Engineer: The target is a DNA-binding transcriptional regulator of the ArsR family, from Actinomycetes. The site is a loop and the helical surfaces beside it, and the binder is an antibody Fv.

Target sequence: MDDVAEAIADPVRREILLMLHGTRLTAGEIADRFPISRPAISRHLRVLRECGLVHDASEGRRRFYTLEPSPLAELADWLTALAAPTPPSGCGWPAKG

Starting design: VH: QITLKESGPTLVKPTQTLTLTCTFSGFSLSNPDVGVSWIRQPPGKALEWLASIFSHDLTFNNPSLKSRLTVTKDTSKNQVVLTMTNMDPVDTATYYCARVRPAESDTFGLDIWGQGTLVTVSS VL: DIQMTQSPSSLSTSVGDRVTITCRASQDIEKKVAWYQQKPGKAPKLLIYAASNLQSGVASRFSGSGSGTDFTFTISSLQPEDVATYFCQQVDDTPWTFGQGTKLEIK

In silico complex, binder last:
């Protein structure tokens, strides 16, 4: 979970994940859409792969990246629980025990 | 028709903050393939790229300006705002905003420019 | 940062002549270079992108070539209206640096 949160803190990596939503792309196709170098994009993809947010697979001579949503679902559950309204303070430490 | 226009103060005193607005029409920054860049040109000198902003809060700033530079957008108003703190006479330049052409399988370029606005920094 | 070294810094030539301007990148940038024309008091105008692609509405006498580190911009037959300063720009990696410019005059 810490690796996933760190990975998505970078706006370039968030944009890569958005690009991969509902589709698959080669590293070249991803890199062509960014104003930074191909090696820089490759480093971002490595970070995403190492935390499980993308995986890559070969089809012939081409290597495609796809989004893996399950690590995001874990983070989303935690964020949803944290953002929920706090319970009423009816169990506020009745210390008189 | 695609247009961009820079607006803001033309005279700024040293140490003050410059705020420039680029108002554009004919395209939208909700399109992830398009961006807007800020570029400046001191009188008689070369062009200097300052920043580019794309969809989804994706921004790239010239590191030579460090934290002086902030670029934000208002997609509903078709505006991009450049904020530059601690202005100095060396920052005197014409400031342009320009559209970053869609980067399909081709590479980037600044295909439509505003007319530019001269900002003078002096006492 | 990627540096773009443009040459010559100025050029004076005759109507009808062939003009050649070069840019050298400090590292391999594939074909990620754009060329601009800027007339006095005006904003730059994009002429060439991706090293060799002519921007829509630009006269066919303008062309570009090159890949890697060495790029060339050519005006095949100079016209009076081509008096301007010309700039290359790399767009491989931010900051998107420009060359210093070539001031073209007619003699």

HC and LC mark the binder's heavy and light chains, each numbered sequentially rather than by an antibody scheme.

Analyst: Every structure and outcome here is a computed prediction, untested by experiment.

Engineer: What does HC Phe54Asn, in CDR-H2, do?

Analyst: Predicted binding is much weaker than for the starting design. The phenyl ring rests against target Pro35, whereas the mutant cannot be placed reliably. A small polar amide is probably a poor partner for proline's nonpolar ring.

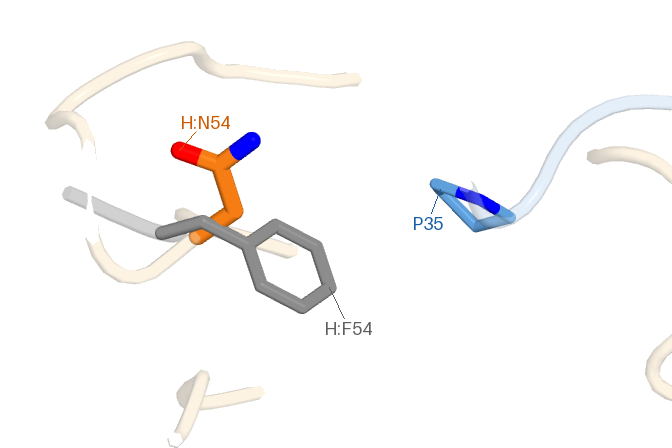
HC Phe54Asn overlaid on the earlier pose beside target Pro35, with the old side chain gray, the new one orange and the target blue. Dashes in these pictures mark polar contacts in a single prediction; the description keeps to bonds found in a majority of the models.

Engineer: And HC Phe108Met, in CDR-H3?

Analyst: It is predicted to weaken binding greatly. HC Phe108 lies against target Phe34 and Pro35, and with methionine the docking becomes uncertain. Both side chains are hydrophobic, so the flat, rigid ring seems to matter.

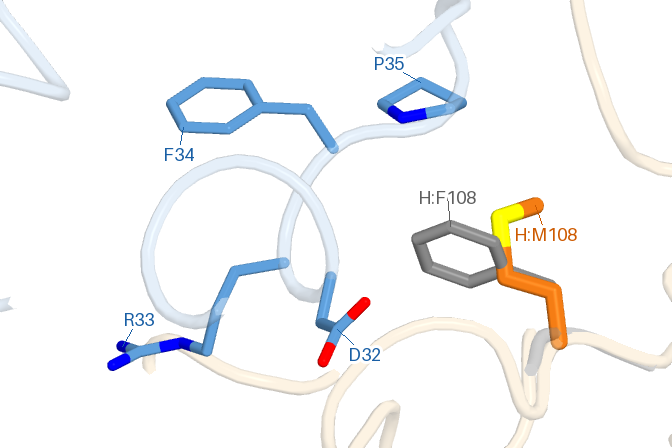
HC Phe108Met overlaid on the earlier pose, with target Asp32 through Pro35.

Engineer: What about HC Ser105Pro with HC Thr107Ser, in the same loop?

Analyst: Predicted binding is improved, and this mutant becomes the incumbent. HC Ser105 only grazes target Asp32, and neither its replacement nor either residue at HC 107 makes lasting contact. Elsewhere, HC Glu104 now meets target Arg33 and LC Lys32 forms a salt bridge with target Asp32, although LC Glu30 brings a like charge near that aspartate. Proline may stiffen the loop helpfully, but the two substitutions cannot be separated.

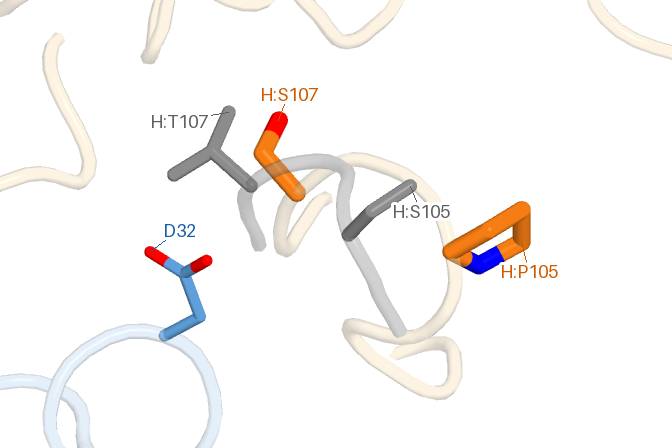
HC Ser105Pro and HC Thr107Ser, with target Asp32.

Engineer: How does LC Lys32His, in CDR-L1, compare with that incumbent?

Analyst: The modelled interaction gets much weaker. Lysine supplies the salt bridge to target Asp32, and the mutant has no dependable placement. Histidine, shorter and mostly neutral, probably cannot maintain that pairing.

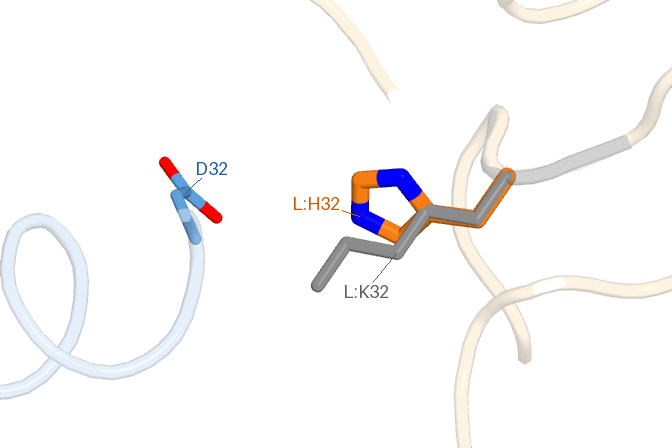
LC Lys32His overlaid on the earlier pose, with target Asp32.

Engineer: What happens with LC Asp92Trp and LC Trp96Tyr, in CDR-L3?

Analyst: Predicted binding is reduced. LC Asp92 only skims target Pro35 through Ser37, while tryptophan covers Ser37, Arg38 and Pro39 and makes a backbone hydrogen bond with Ser37. LC Tyr96 preserves the packing and hydrogen bond to target Pro35. HC Pro105 gains contact with target Asp32, and LC Glu30 no longer crowds it. However, LC Thr94 loses its backbone hydrogen bond with target Pro35, and HC Glu104 leaves target Arg33. Those losses may outweigh the gains, though neither substitution can be singled out.

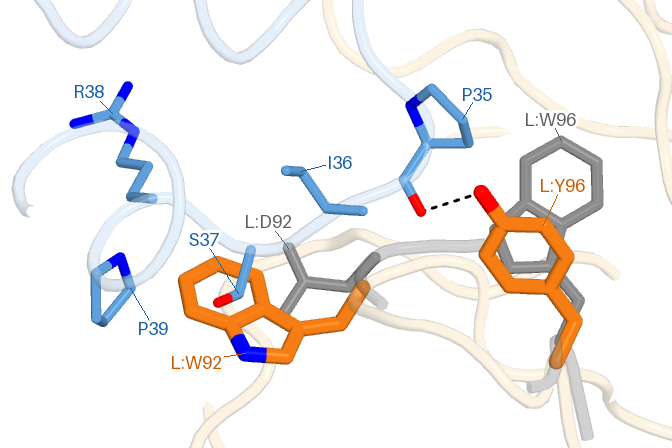
LC Asp92Trp and LC Trp96Tyr, with target Pro35 through Pro39.

Engineer: And HC Ser55Leu, in CDR-H2?

Analyst: It is predicted to strengthen binding, so it joins the incumbent. Serine and leucine both merely brush target Glu15, and the contacts do not explain the gain.

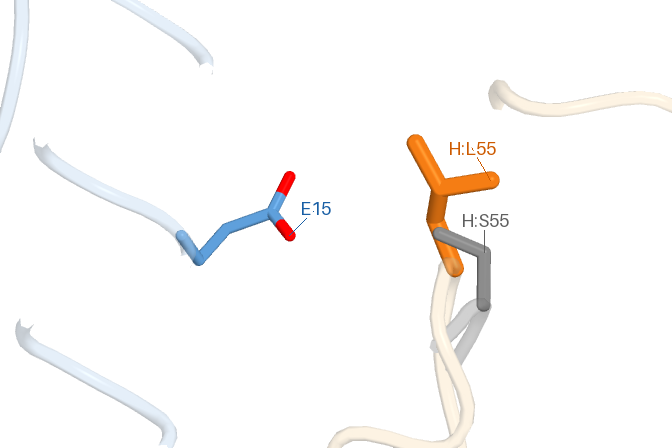
HC Ser55Leu, with target Glu15.

Engineer: What about HC Ala103Asp in CDR-H3 with LC Asp93Ile in CDR-L3?

Analyst: Predicted binding is far weaker. Isoleucine still lies against target Ile36 and Ser37, but cannot make aspartate's hydrogen bond to the Ser37 backbone. HC 103 loses its faint contact with target Asp32 and Arg33. The binder also shifts, parting HC Phe54 from target Pro35 and HC Phe108 from target Arg33, and breaking LC Trp96's hydrogen bond to target Pro35. The missing polar group at LC 93 or the new negative charge near target Asp32 could be responsible.

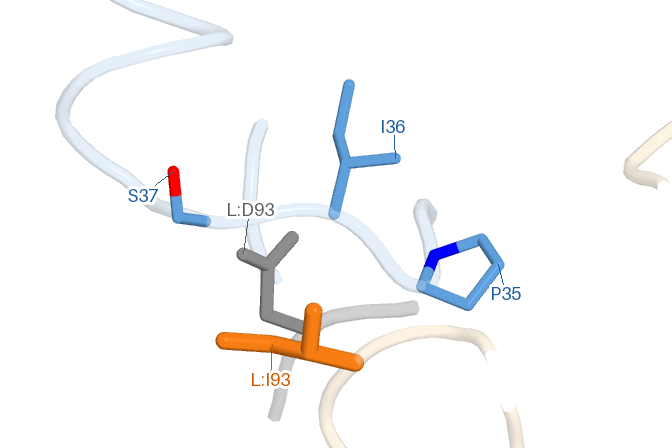
LC Asp93Ile, with target Pro35, Ile36 and Ser37.

Engineer: How does HC Phe60Trp, in CDR-H2, fare?

Analyst: The modelled interaction gets weaker. Phenylalanine touches target Val12, Pro35 and Ile36, and tryptophan trades Val12 for Phe34. HC Leu55 settles against target Glu15 and Phe34, but the LC Lys32 salt bridge disappears. The larger ring may disturb the fit across the interface.

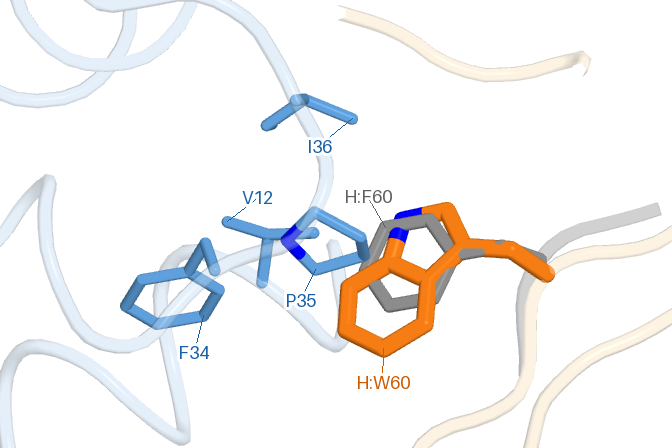
HC Phe60Trp, with target Val12, Phe34, Pro35 and Ile36.

Engineer: And HC Phe60Met together with LC Asp93Tyr?

Analyst: Predicted binding is sharply reduced. No trustworthy complex emerges, so the new contacts are unknown. The pair removes both a ring that covers target Val12, Pro35 and Ile36 and the carboxylate that bonds to target Ser37, and either loss could matter.

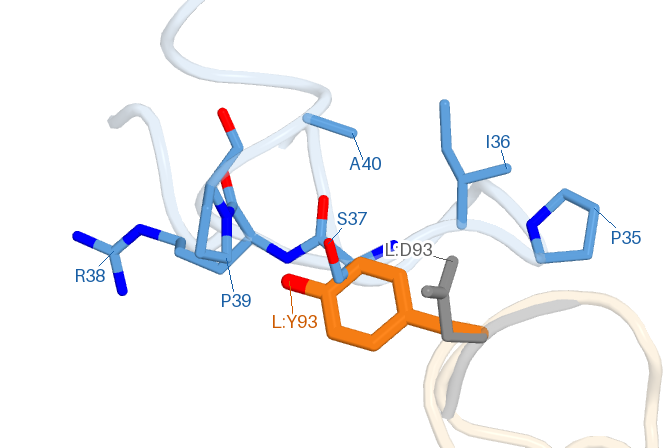
LC Asp93Tyr overlaid on the earlier pose, with target Pro35 through Ala40.

Engineer: What does LC Lys32Glu do?

Analyst: It is predicted to weaken binding severely. An acid replaces the salt-bridge partner of target Asp32, presumably repelling it, and the binder's position becomes uncertain. Together with the histidine mutant, this suggests a need for positive charge here.

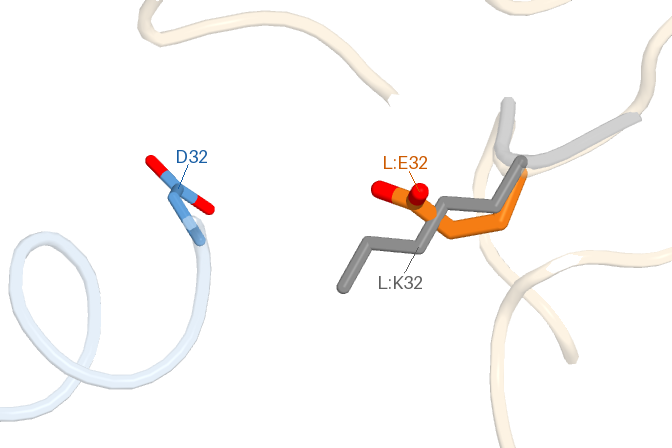
LC Lys32Glu, with target Asp32.

Engineer: What about HC Leu58Asp, in CDR-H2?

Analyst: Predicted binding is much weaker. Leucine nestles among target Pro11, Val12, Glu15 and Phe34. The mutant docks differently, with aspartate touching and hydrogen bonding to target Ser37. Burying an acid in a largely nonpolar patch beside target Glu15 is probably too costly.

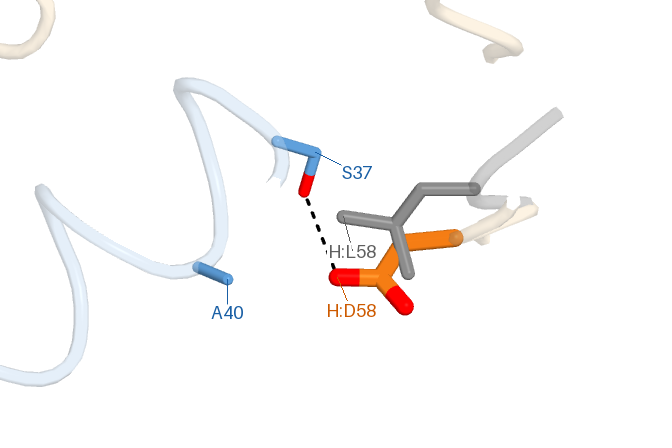
HC Leu58Asp, with the old binder overlaid on the new pose beside target Ser37 and Ala40.

Engineer: And HC Phe60Val with HC Phe108Met?

Analyst: The modelled interaction gets far weaker. Between them, the incumbent's two rings cover target Val12 and Arg33 through Ile36, while the mutant finds no convincing arrangement. HC Phe108Met is already damaging alone in the starting design, so valine's share is unclear.

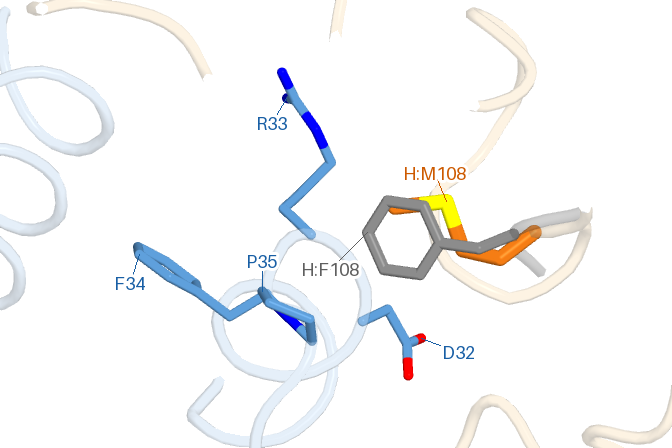
HC Phe108Met overlaid on the earlier pose, with target Asp32 through Pro35.

Engineer: How do LC Asp93Ser and LC Trp96Leu fare together?

Analyst: Predicted binding is weaker. Serine keeps contact with target Ile36 but loses Ser37, including the hydrogen bond. Leucine still touches target Pro35 but cannot bond to its backbone. Losing these polar anchors plausibly explains the decline, without showing which matters more.

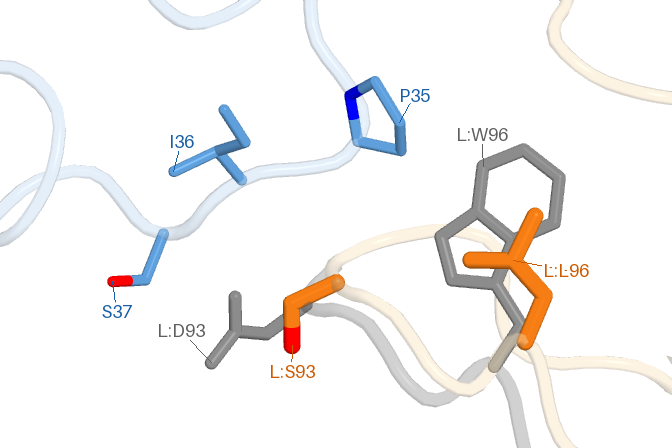
LC Asp93Ser and LC Trp96Leu, with target Pro35, Ile36 and Ser37.

Engineer: What about LC Asp92Tyr?

Analyst: Predicted binding is stronger, making this the incumbent. Where aspartate hardly reaches the target, tyrosine lies against target Ser37, pairs backbone to backbone with it, and hydrogen bonds to the backbone of target Arg38. These contacts probably secure the loop's end. Tryptophan also reaches this area, but its accompanying substitution prevents a direct comparison.

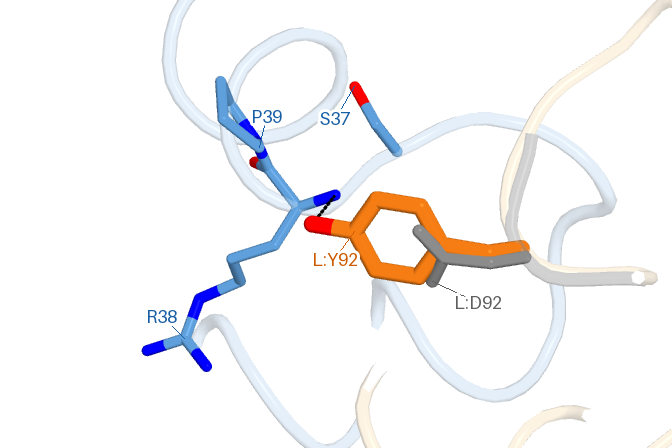
LC Asp92Tyr, with target Ser37, Arg38 and Pro39.

Engineer: And LC Trp96Phe?

Analyst: Predicted binding is greatly reduced. Phenylalanine still meets target Pro35, but lacks the indole NH that donates a hydrogen bond to its backbone. LC Tyr92 also loses its backbone bond with target Ser37. A donor seems valuable here, though the tyrosine double mutant declines despite keeping one, and the contacts do not explain why the leucine double mutant suffers less.

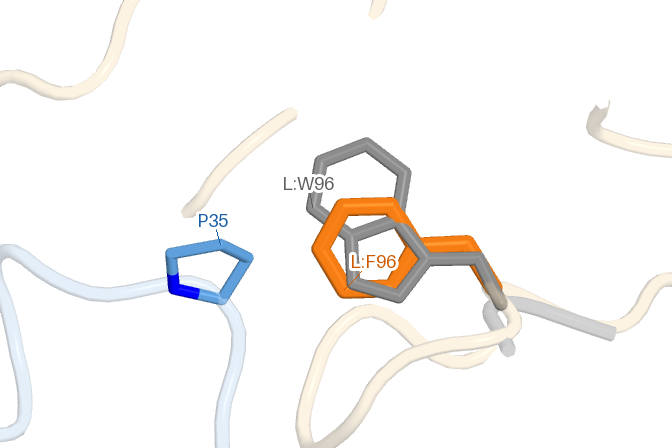
LC Trp96Phe, with target Pro35.

Engineer: Which design is best overall?

Analyst: The one carrying HC Ser55Leu, HC Ser105Pro, HC Thr107Ser and LC Asp92Tyr. Its predicted binding is much stronger than the starting design's, and its interface is modelled with confidence.

Final design: VH: QITLKESGPTLVKPTQTLTLTCTFSGFSLSNPDVGVSWIRQPPGKALEWLASIFLHDLTFNNPSLKSRLTVTKDTSKNQVVLTMTNMDPVDTATYYCARVRPAEPDSFGLDIWGQGTLVTVSS VL: DIQMTQSPSSLSTSVGDRVTITCRASQDIEKKVAWYQQKPGKAPKLLIYAASNLQSGVASRFSGSGSGTDFTFTISSLQPEDVATYFCQQVYDTPWTFGQGTKLEIK

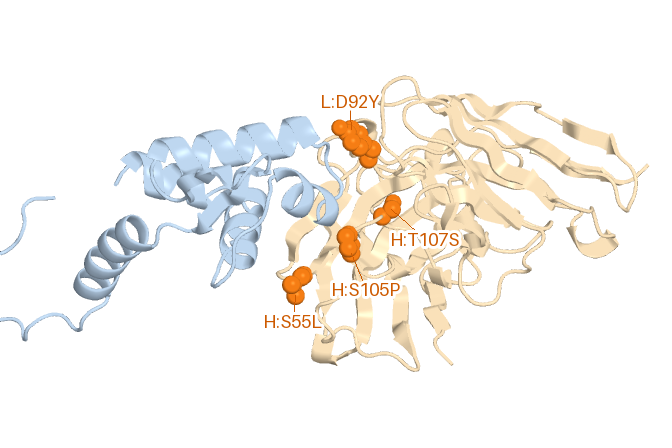
The whole final complex, with the target pale blue, the binder pale orange and side chains that differ from the start as orange spheres.

Engineer: What does this target want from a binder?

Analyst: The predictions favor aromatic rings around target Pro35, namely phenylalanine at HC 54, 60 and 108 and tryptophan at LC 96, with leucine at HC 58 on the neighbouring nonpolar patch. They also favor hydrogen bonds to the target backbone from LC Tyr92, Asp93, Thr94 and Trp96, and a positive LC Lys32 opposite target Asp32. HC Leu55 and the pair of HC Pro105 and Ser107 help despite little direct contact. The changes to avoid are replacing those rings, even with other hydrophobic side chains, removing the backbone's hydrogen-bond partners, placing an acid at HC 58, and neutralizing or reversing the charge at LC 32.